# Design review: a minibinder for ribosomal protein bL21

## The starting design and how it sat

The target was bL21, a protein of the large ribosomal subunit, and the binder was a helical design of 75 residues.

Target sequence: MFAVIKTGSKQYRVAKDSIIKIEKIDGEPGSTIEFKEVLMIGEYSKPSFIGTPIVKGASVTAQILNQLRNQKVIVFKKKRRKNYRNKRGHKQEVTQVKIIDIAKASNC

Starting binder: SMRMHRLLQRLSNLLVDPGASVRERLRVINRIERAADSREGRRLANELRRAVRNPRSSRREMMHIFMDLAVAVLQ

A model of the two together, with the target as the first chain:
Amino acid sequence: MFAVIKTGSKQYRVAKDSIIKIEKIDGEPGSTIEFKEVLMIGEYSKPSFIGTPIVKGASVTAQILNQLRNQKVIVFKKKRRKNYRNKRGHKQEVTQVKIIDIAKASNC
Amino acid sequence: SMRMHRLLQRLSNLLVDPGASVRERLRVINRIERAADSREGRRLANELRRAVRNPRSSRREMMHIFMDLAVAVLQ
């Protein structure tokens, strides 16, 4: 079972036990959060549930693993950065989460 | 639109049905592309068309492209 969730300005394709980094959300490591903006739910062998734009009654539960500050990725440009005192690129704050459960409410 | 939603649901059914022909899958993809009103939607429809035509494409790969397409054309 997989889902597409929207959180912040981005969309993420997830399955149970996926570990992803998303735009920062408040919470301490170990706490559980719920994503209600589920755009799609499916399995590879069954037709998908496609939201209009949200799949009603669907949710994705995740556990916060870390609150992190990512650095910009700087690809092997050492020679090009000679004489640069370029420190501290603007760090993006991200929240690392583990997907615990993907649920679609049945007729309850 | 409801027509786009119906097309996407039809394509989802066809992609998981081992008995569905490549031709039928392509027909629905073409209808989605014509109804799309964004460049990204049309690009993703093209990407899915190429995957459906390629006998080496996995169902996993096709379903990933389909998910991105659905999000793009329903936005």
């Amino acid at each position: 079972m997989f889902a597409v969730i929207k959180t912040g300005s981005k969309q993420y394709r997830v399955a149970k036990d996926s570990i992803i980094k998303i735009e920062k959300i408040d919470g301490e490591p170990g706490s559980t959060i719920e994503f209600k903006e589920v755009l799609m739910i499916g399995e590879y062998s069954k037709p998908s549930f496609i939201g209009t734009p949200i799949v009603k009654g669907a949710s994705v539960t995740a556990q916060i693993l870390n609150q992190l500050r990512n650095q910009k990725v700087i690809v092997f440009k050492k020679k090009r950065r000679k004489n640069y005192r370029n420190k501290r690129g603007h760090k993006q704050e991200v929240t690392q989460v583990k997907i615990i459960d993907i649920a679609k409410a049945s007729n309850c | 639109s409801m027509r786009m939603h119906r097309l996407l649901q039809r394509l989802s059914n066809l992609l998981v049905d081992p008995g569905a022909s490549v031709r039928e899958r392509l027909r629905v993809i073409n209808r989605i592309e014509r109804a799309a009103d964004s460049r990204e939607g049309r690009r993703l429809a093209n990407e899915l068309r190429r995957a459906v035509r390629n006998p080496r494409s996995s169902r996993r790969e096709m379903m990933h492209i389909f998910m991105d397409l659905a999000v793009a054309v329903l936005q």

All structures and binding outcomes here came from computation, and none was measured.

Binder helix 1 lay along the target loop running from Glu43 to Pro53, where the binder's His5, Gln9 and Ser12 hydrogen-bonded to backbone atoms. Helix 4 rested against target Tyr44 and crossed the neighbouring strands, meeting target Phe2, Val4, Arg13, Leu39 and Met40. Each mutant was made from the running best, initially this design, and every edit names a binder position.

## Helix 4 on the strands, helix 1 on the loop

The first mutant was R60K+M67F. Binder Arg60 had hydrogen-bonded to target Tyr44, while Met67 lay against target Phe2, Val4, Arg13 and Met40. Modelled in complex, the mutant seemed no different as a binder and was not kept. Lys60 touched Tyr44 without the hydrogen bond, and Phe67 covered much the same patch, suggesting that both edits were tolerated or offset each other.

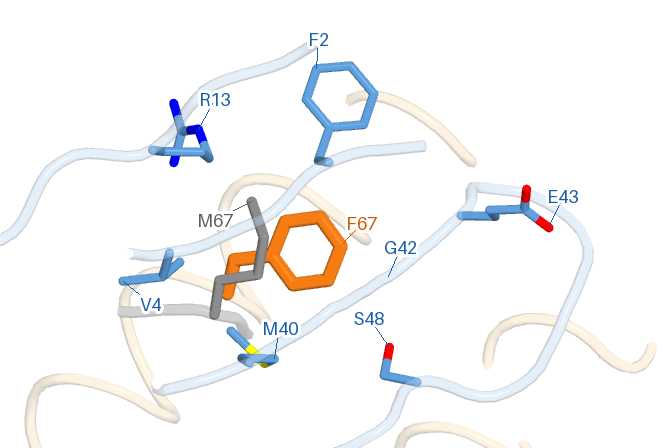
M67F near target Phe2, Arg13 and Met40, with the old side chain gray, the new one orange and target residues blue. Only one of the repeated predictions is pictured each time, with dashes for its possible hydrogen bonds; a bond that most other predictions lack is treated as absent in the text.

L8Y changed a helix 1 leucine that only grazed target Ile50. Placed in the running best, it left predicted binding where it was and was set aside. Tyr8 did settle against Ile50, apparently to little benefit.

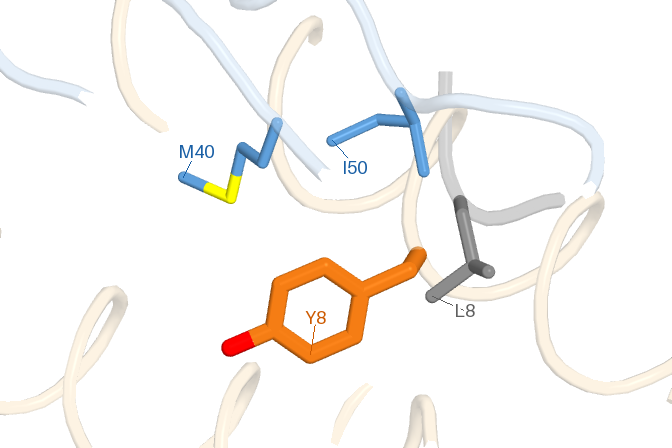
L8Y beside target Met40 and Ile50.

S12N+Q75E replaced a serine hydrogen-bonded to the backbone of target Ser48 and the terminal glutamine, which brushed target Gln11 and Leu39. The pair's predicted affinity trailed that of the running best. No reliable bound arrangement emerged. Asparagine may have fitted poorly against the loop, but neither edit was tested alone.

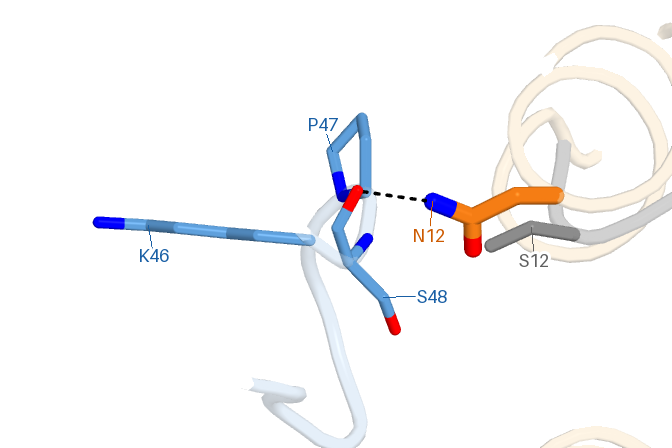
S12N beside target Lys46, Pro47 and Ser48.

H5F+D68E altered both helices. Binder His5 had touched target Ile50 and Thr52 and hydrogen-bonded to the Ile50 backbone, while Asp68 formed a salt bridge with target Arg13. The modelled mutant appeared to be a weaker binder. Glu68 kept the bridge, and Phe5 lay on the loop without a hydrogen bond. Either that missing bond or the longer acid could have been responsible.

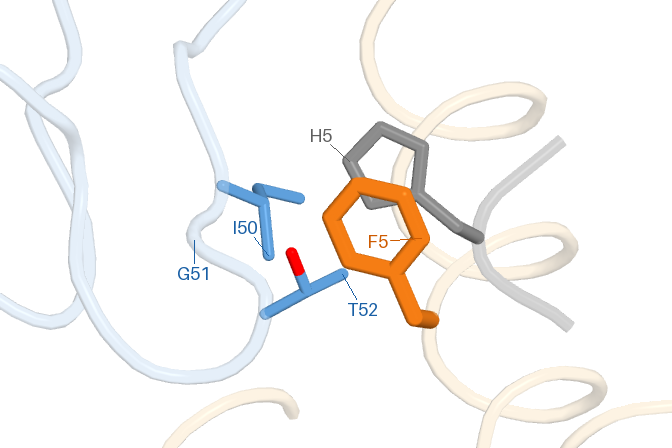
H5F with target Ile50, Gly51 and Thr52.

M67E put an acid where methionine had met target Phe2, Val4, Arg13 and Met40. It shifted computed binding unfavorably, and the binder could not be placed with confidence. Burying a charge in this largely hydrophobic patch probably cost more than nearby Arg13 could repay.

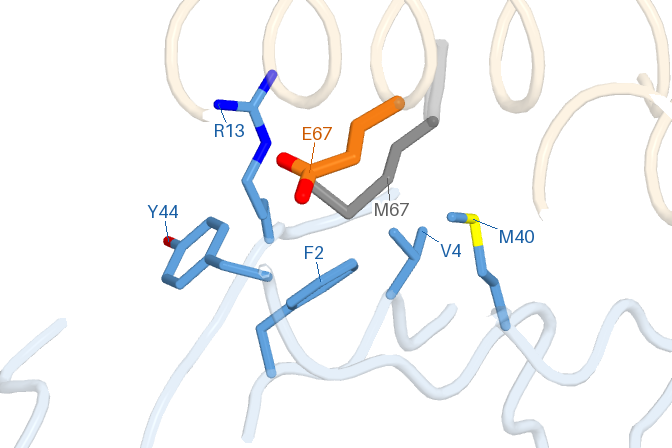
M67E among target Phe2, Val4, Arg13 and Met40.

V71K replaced a helix 4 valine resting on target Leu39. Its expected affinity roughly equalled that of the running best, which stayed in place. Lys71 reached target Val4 and Gln11 instead, perhaps packing with its hydrocarbon stem while leaving its charge exposed.

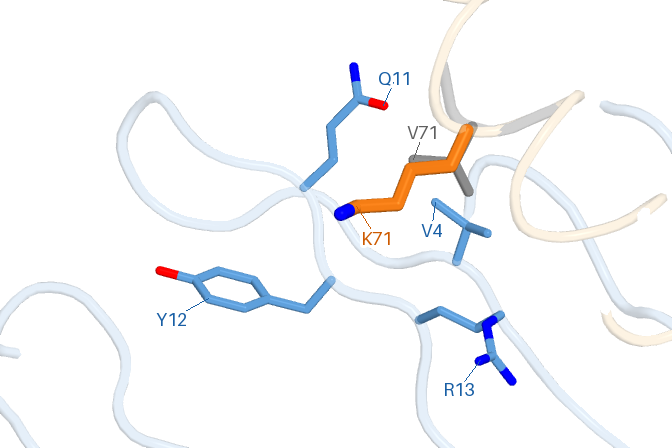
V71K near target Val4 and Gln11, with the old binder laid onto the new pose.

## The target loop and the binder's C-terminal end

S12W exchanged the serine bonded to the backbone of target Ser48 for tryptophan. In the model, this mutant seemed a weaker binder. It had no dependable pose, as with the Asn12 mutant, suggesting that the position needed a small side chain.

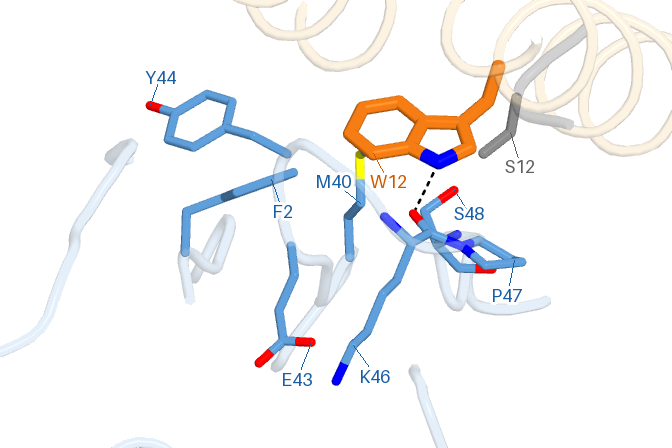
S12W near target Tyr44, Lys46, Pro47 and Ser48.

L74V shortened a residue in the binder's tail that skimmed target Ile50 and Gly51. It left predicted binding about the same and was not adopted. Val74 made no lasting contact, so the original touch had probably contributed little.

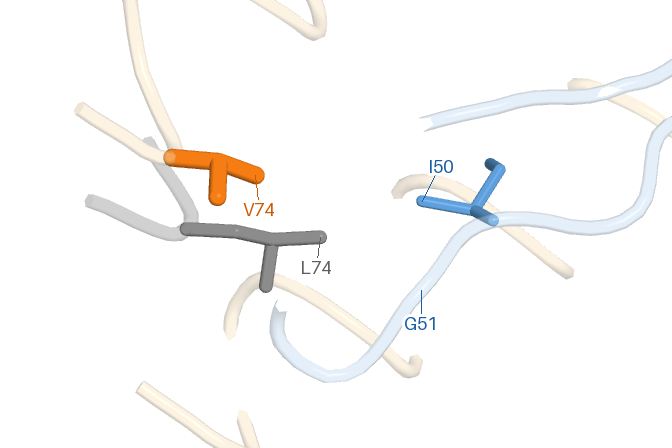
L74V with target Ile50 and Gly51.

V16L enlarged the helix 1 valine nestled against target Ser45, Lys46 and Pro47. The computed affinity fell below that of the running best. The complex was too uncertain to yield contacts, though this bend in the loop may have suited only a compact residue.

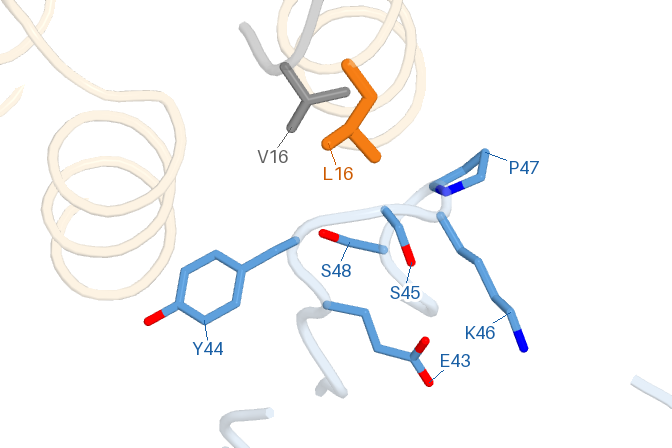
V16L beside target Ser45, Lys46 and Pro47.

Q75G removed the terminal side chain that had brushed target Gln11 and Leu39. The modelled mutant seemed to bind much as before and was not retained. Gly75 still grazed Gln11, consistent with a peripheral role.

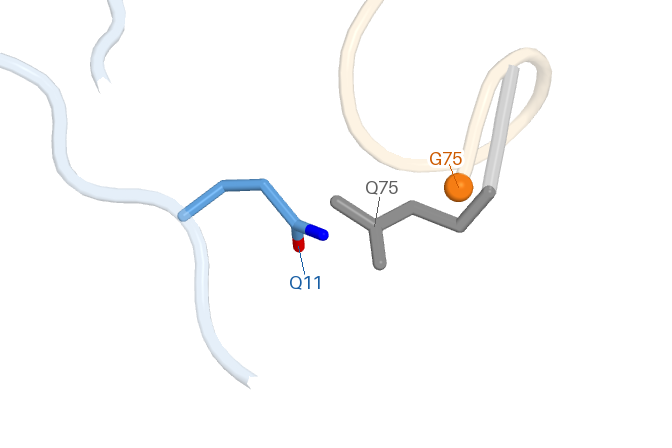
Q75G near target Gln11, with the old binder superimposed on the new pose.

## Around target Arg13, Met40 and Ile50

H5V+D68Q replaced the histidine bonded to the backbone of target Ile50 and the aspartate paired with target Arg13. Together the edits moved predicted binding unfavorably. Val5 kept only packing against target Ile50 and Thr52, and Gln68 hardly reached Arg13. The loss of either polar interaction could have explained the decline.

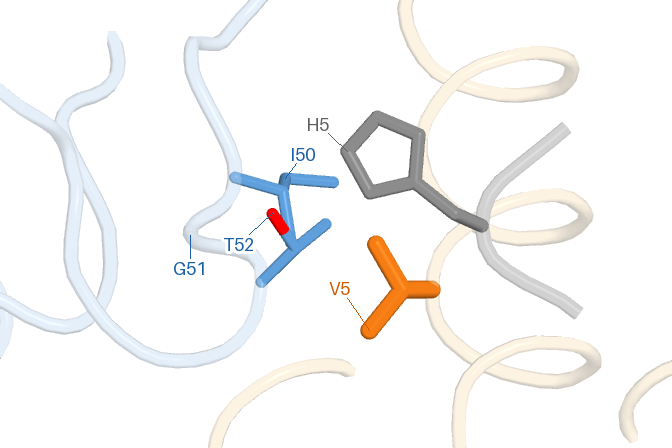
H5V with target Ile50, Gly51 and Thr52.

M67I put a branched side chain in place of the methionine on target Phe2, Val4, Arg13 and Met40. Its predicted affinity exceeded that of the starting design, making it the running best. Ile67 kept those contacts except Val4, which binder Val71 picked up. Binder His64 gained a hydrogen bond to Arg13, and binder Ala70 met Met40, although binder Arg59 left target Tyr44. A less flexible hydrophobic residue may have seated the helix better.

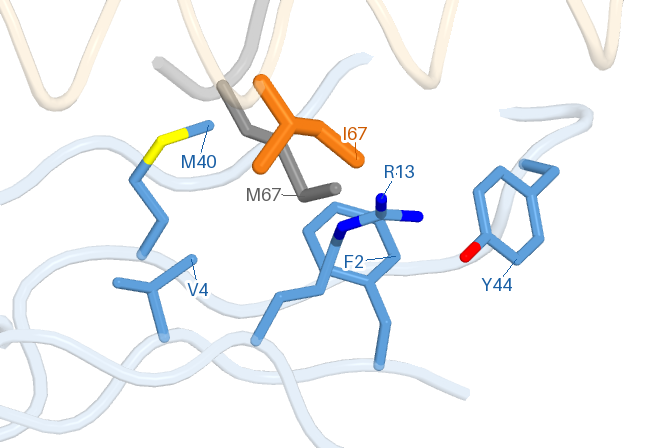
M67I among target Phe2, Val4, Arg13 and Met40.

H64Y, made with Ile67 in place, changed a histidine that hydrogen-bonded to target Arg13 and Tyr44. The mutant looked like a weaker binder in the model. Tyr64 merely leaned on Tyr44, and binder Ile67 lost target Met40. The larger ring probably could not reproduce histidine's bonding geometry.

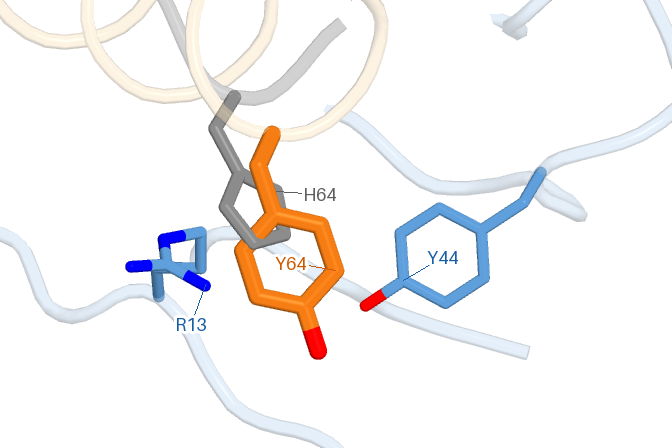
H64Y with target Arg13 and Tyr44.

A70L added bulk where alanine touched target Met40. Introduced into the running best, it weakened computed binding. Leu70 reached target Ile50 as well, and new packing appeared elsewhere, but binder Ser12 lost its bond to target Ser48 and binder Asp68 its salt bridge to target Arg13. The leucine seemingly nudged the helices away from their polar partners.

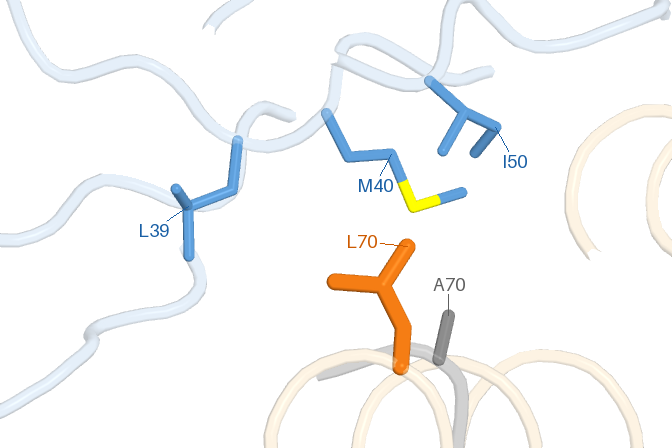
A70L near target Leu39, Met40 and Ile50.

## Target Arg13 and the loop from Tyr44 to Pro53

H5M+V16W changed both ends of helix 1, where histidine bonded to the backbone of target Ile50 and valine touched target Ser45 through Pro47. The expected affinity fell far short of the running best's. Both new residues packed against the loop, but the histidine's bond vanished, binder Asn13 and Arg60 lost packing, and binder His64 lost its hydrogen bond to target Arg13. Tryptophan's bulk may have displaced the binder, though the two edits' effects could not be separated.

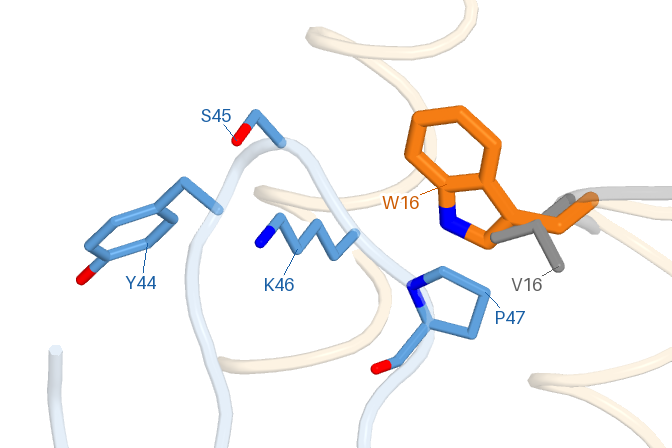
V16W near target Ser45, Lys46 and Pro47, with the old binder laid onto the new pose.

A35L+H64D changed a helix 2 alanine with no stable target contact and the histidine bonded to target Arg13 and Tyr44. Modelled in complex, the mutant seemed a stronger binder, and both edits were carried forward. Asp64 formed a salt bridge and a backbone hydrogen bond with Arg13 while keeping the bond to Tyr44. Leu35 stayed off the target, so charge pairing was the likelier cause, although no mutant isolated it.

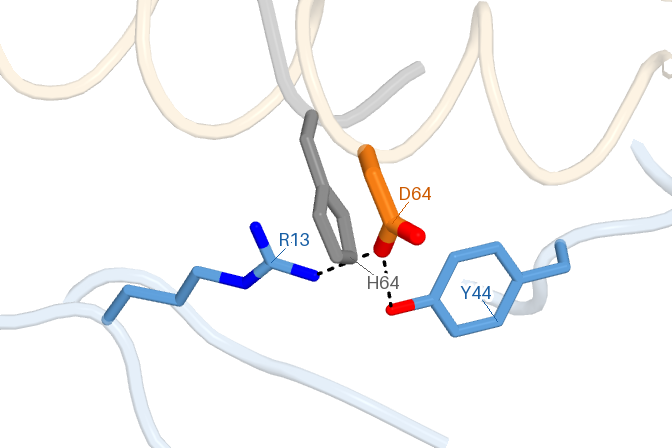
H64D with target Arg13 and Tyr44.

Q9I+I67Q replaced a glutamine now bonded to the backbone of target Ser48 and Ile50, and the isoleucine now on target Phe2, Arg13 and Tyr44. The pair shifted predicted binding sharply for the worse. Ile9 touched Ile50 without either bond. Gln67 hydrogen-bonded to Arg13, but binder Asp64 lost its backbone hydrogen bond with that residue. Lost loop bonds and a polar group in the hydrophobic patch plausibly both contributed.

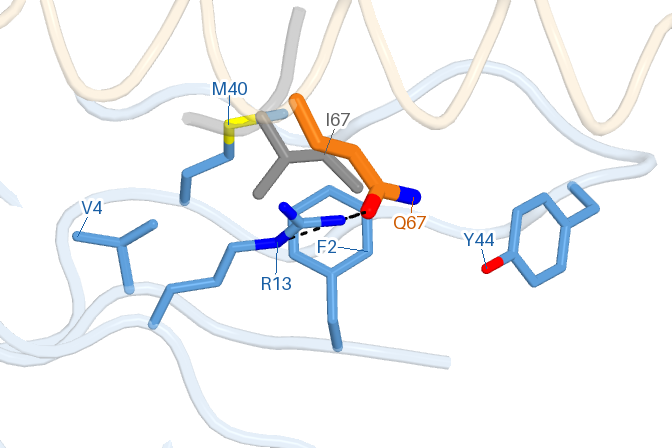
I67Q among target Phe2, Arg13, Met40 and Tyr44.

H5R replaced a histidine that by then lay along target Ile50 to Thr52 and bonded to the Gly51 backbone. Its computed affinity surpassed that of the running best, and the edit was kept. Arg5 packed against target Ile50 and Pro53 and hydrogen-bonded to the backbone of Gly51 and Pro53. Its length and multiple donors probably let it engage more of the loop.

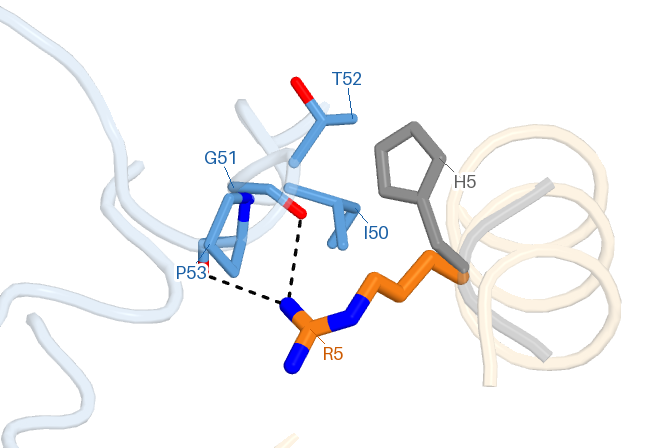
H5R with target Ile50, Gly51, Thr52 and Pro53.

## The whole interface

The best design overall was H5R+A35L+H64D+M67I. It was predicted to bind far better than the start, with a confidently modelled interface.

Final binder: SMRMRRLLQRLSNLLVDPGASVRERLRVINRIERLADSREGRRLANELRRAVRNPRSSRREMMDIFIDLAVAVLQ

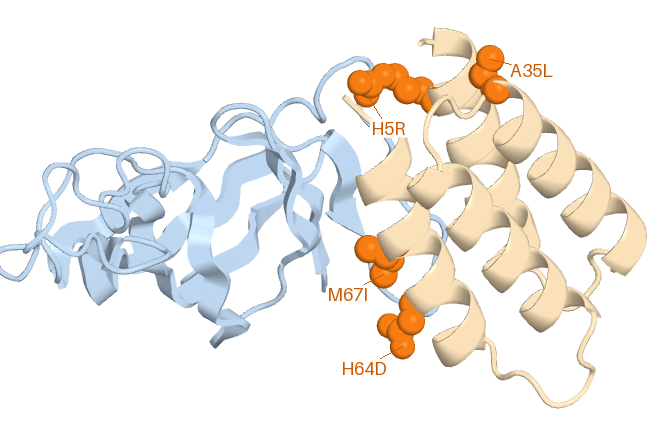
The final complex, with the target pale blue, the binder pale orange and side chains that differ from the start as orange spheres.

On binder helix 4, the predictions favored a hydrophobic residue at 67 over target Phe2, with isoleucine the best tried. They also favored aspartates at 64 and 68 around target Arg13, though that evidence came from paired edits. On helix 1, they favored side chains that hydrogen-bonded to the target loop's backbone: arginine at 5, serine at 12 and, less certainly, glutamine at 9.

The predictions argued against polar residues at 67, tyrosine at 64, and added bulk at Ser12, Val16 or Ala70. Nonpolar residues at 5 also fared poorly, though always alongside another edit. Binder positions 8, 71, 74 and 75 accepted the changes tried without benefit. Overall, the models favored compact packing that preserved the hydrogen bonds to the target loop and the salt bridges to target Arg13.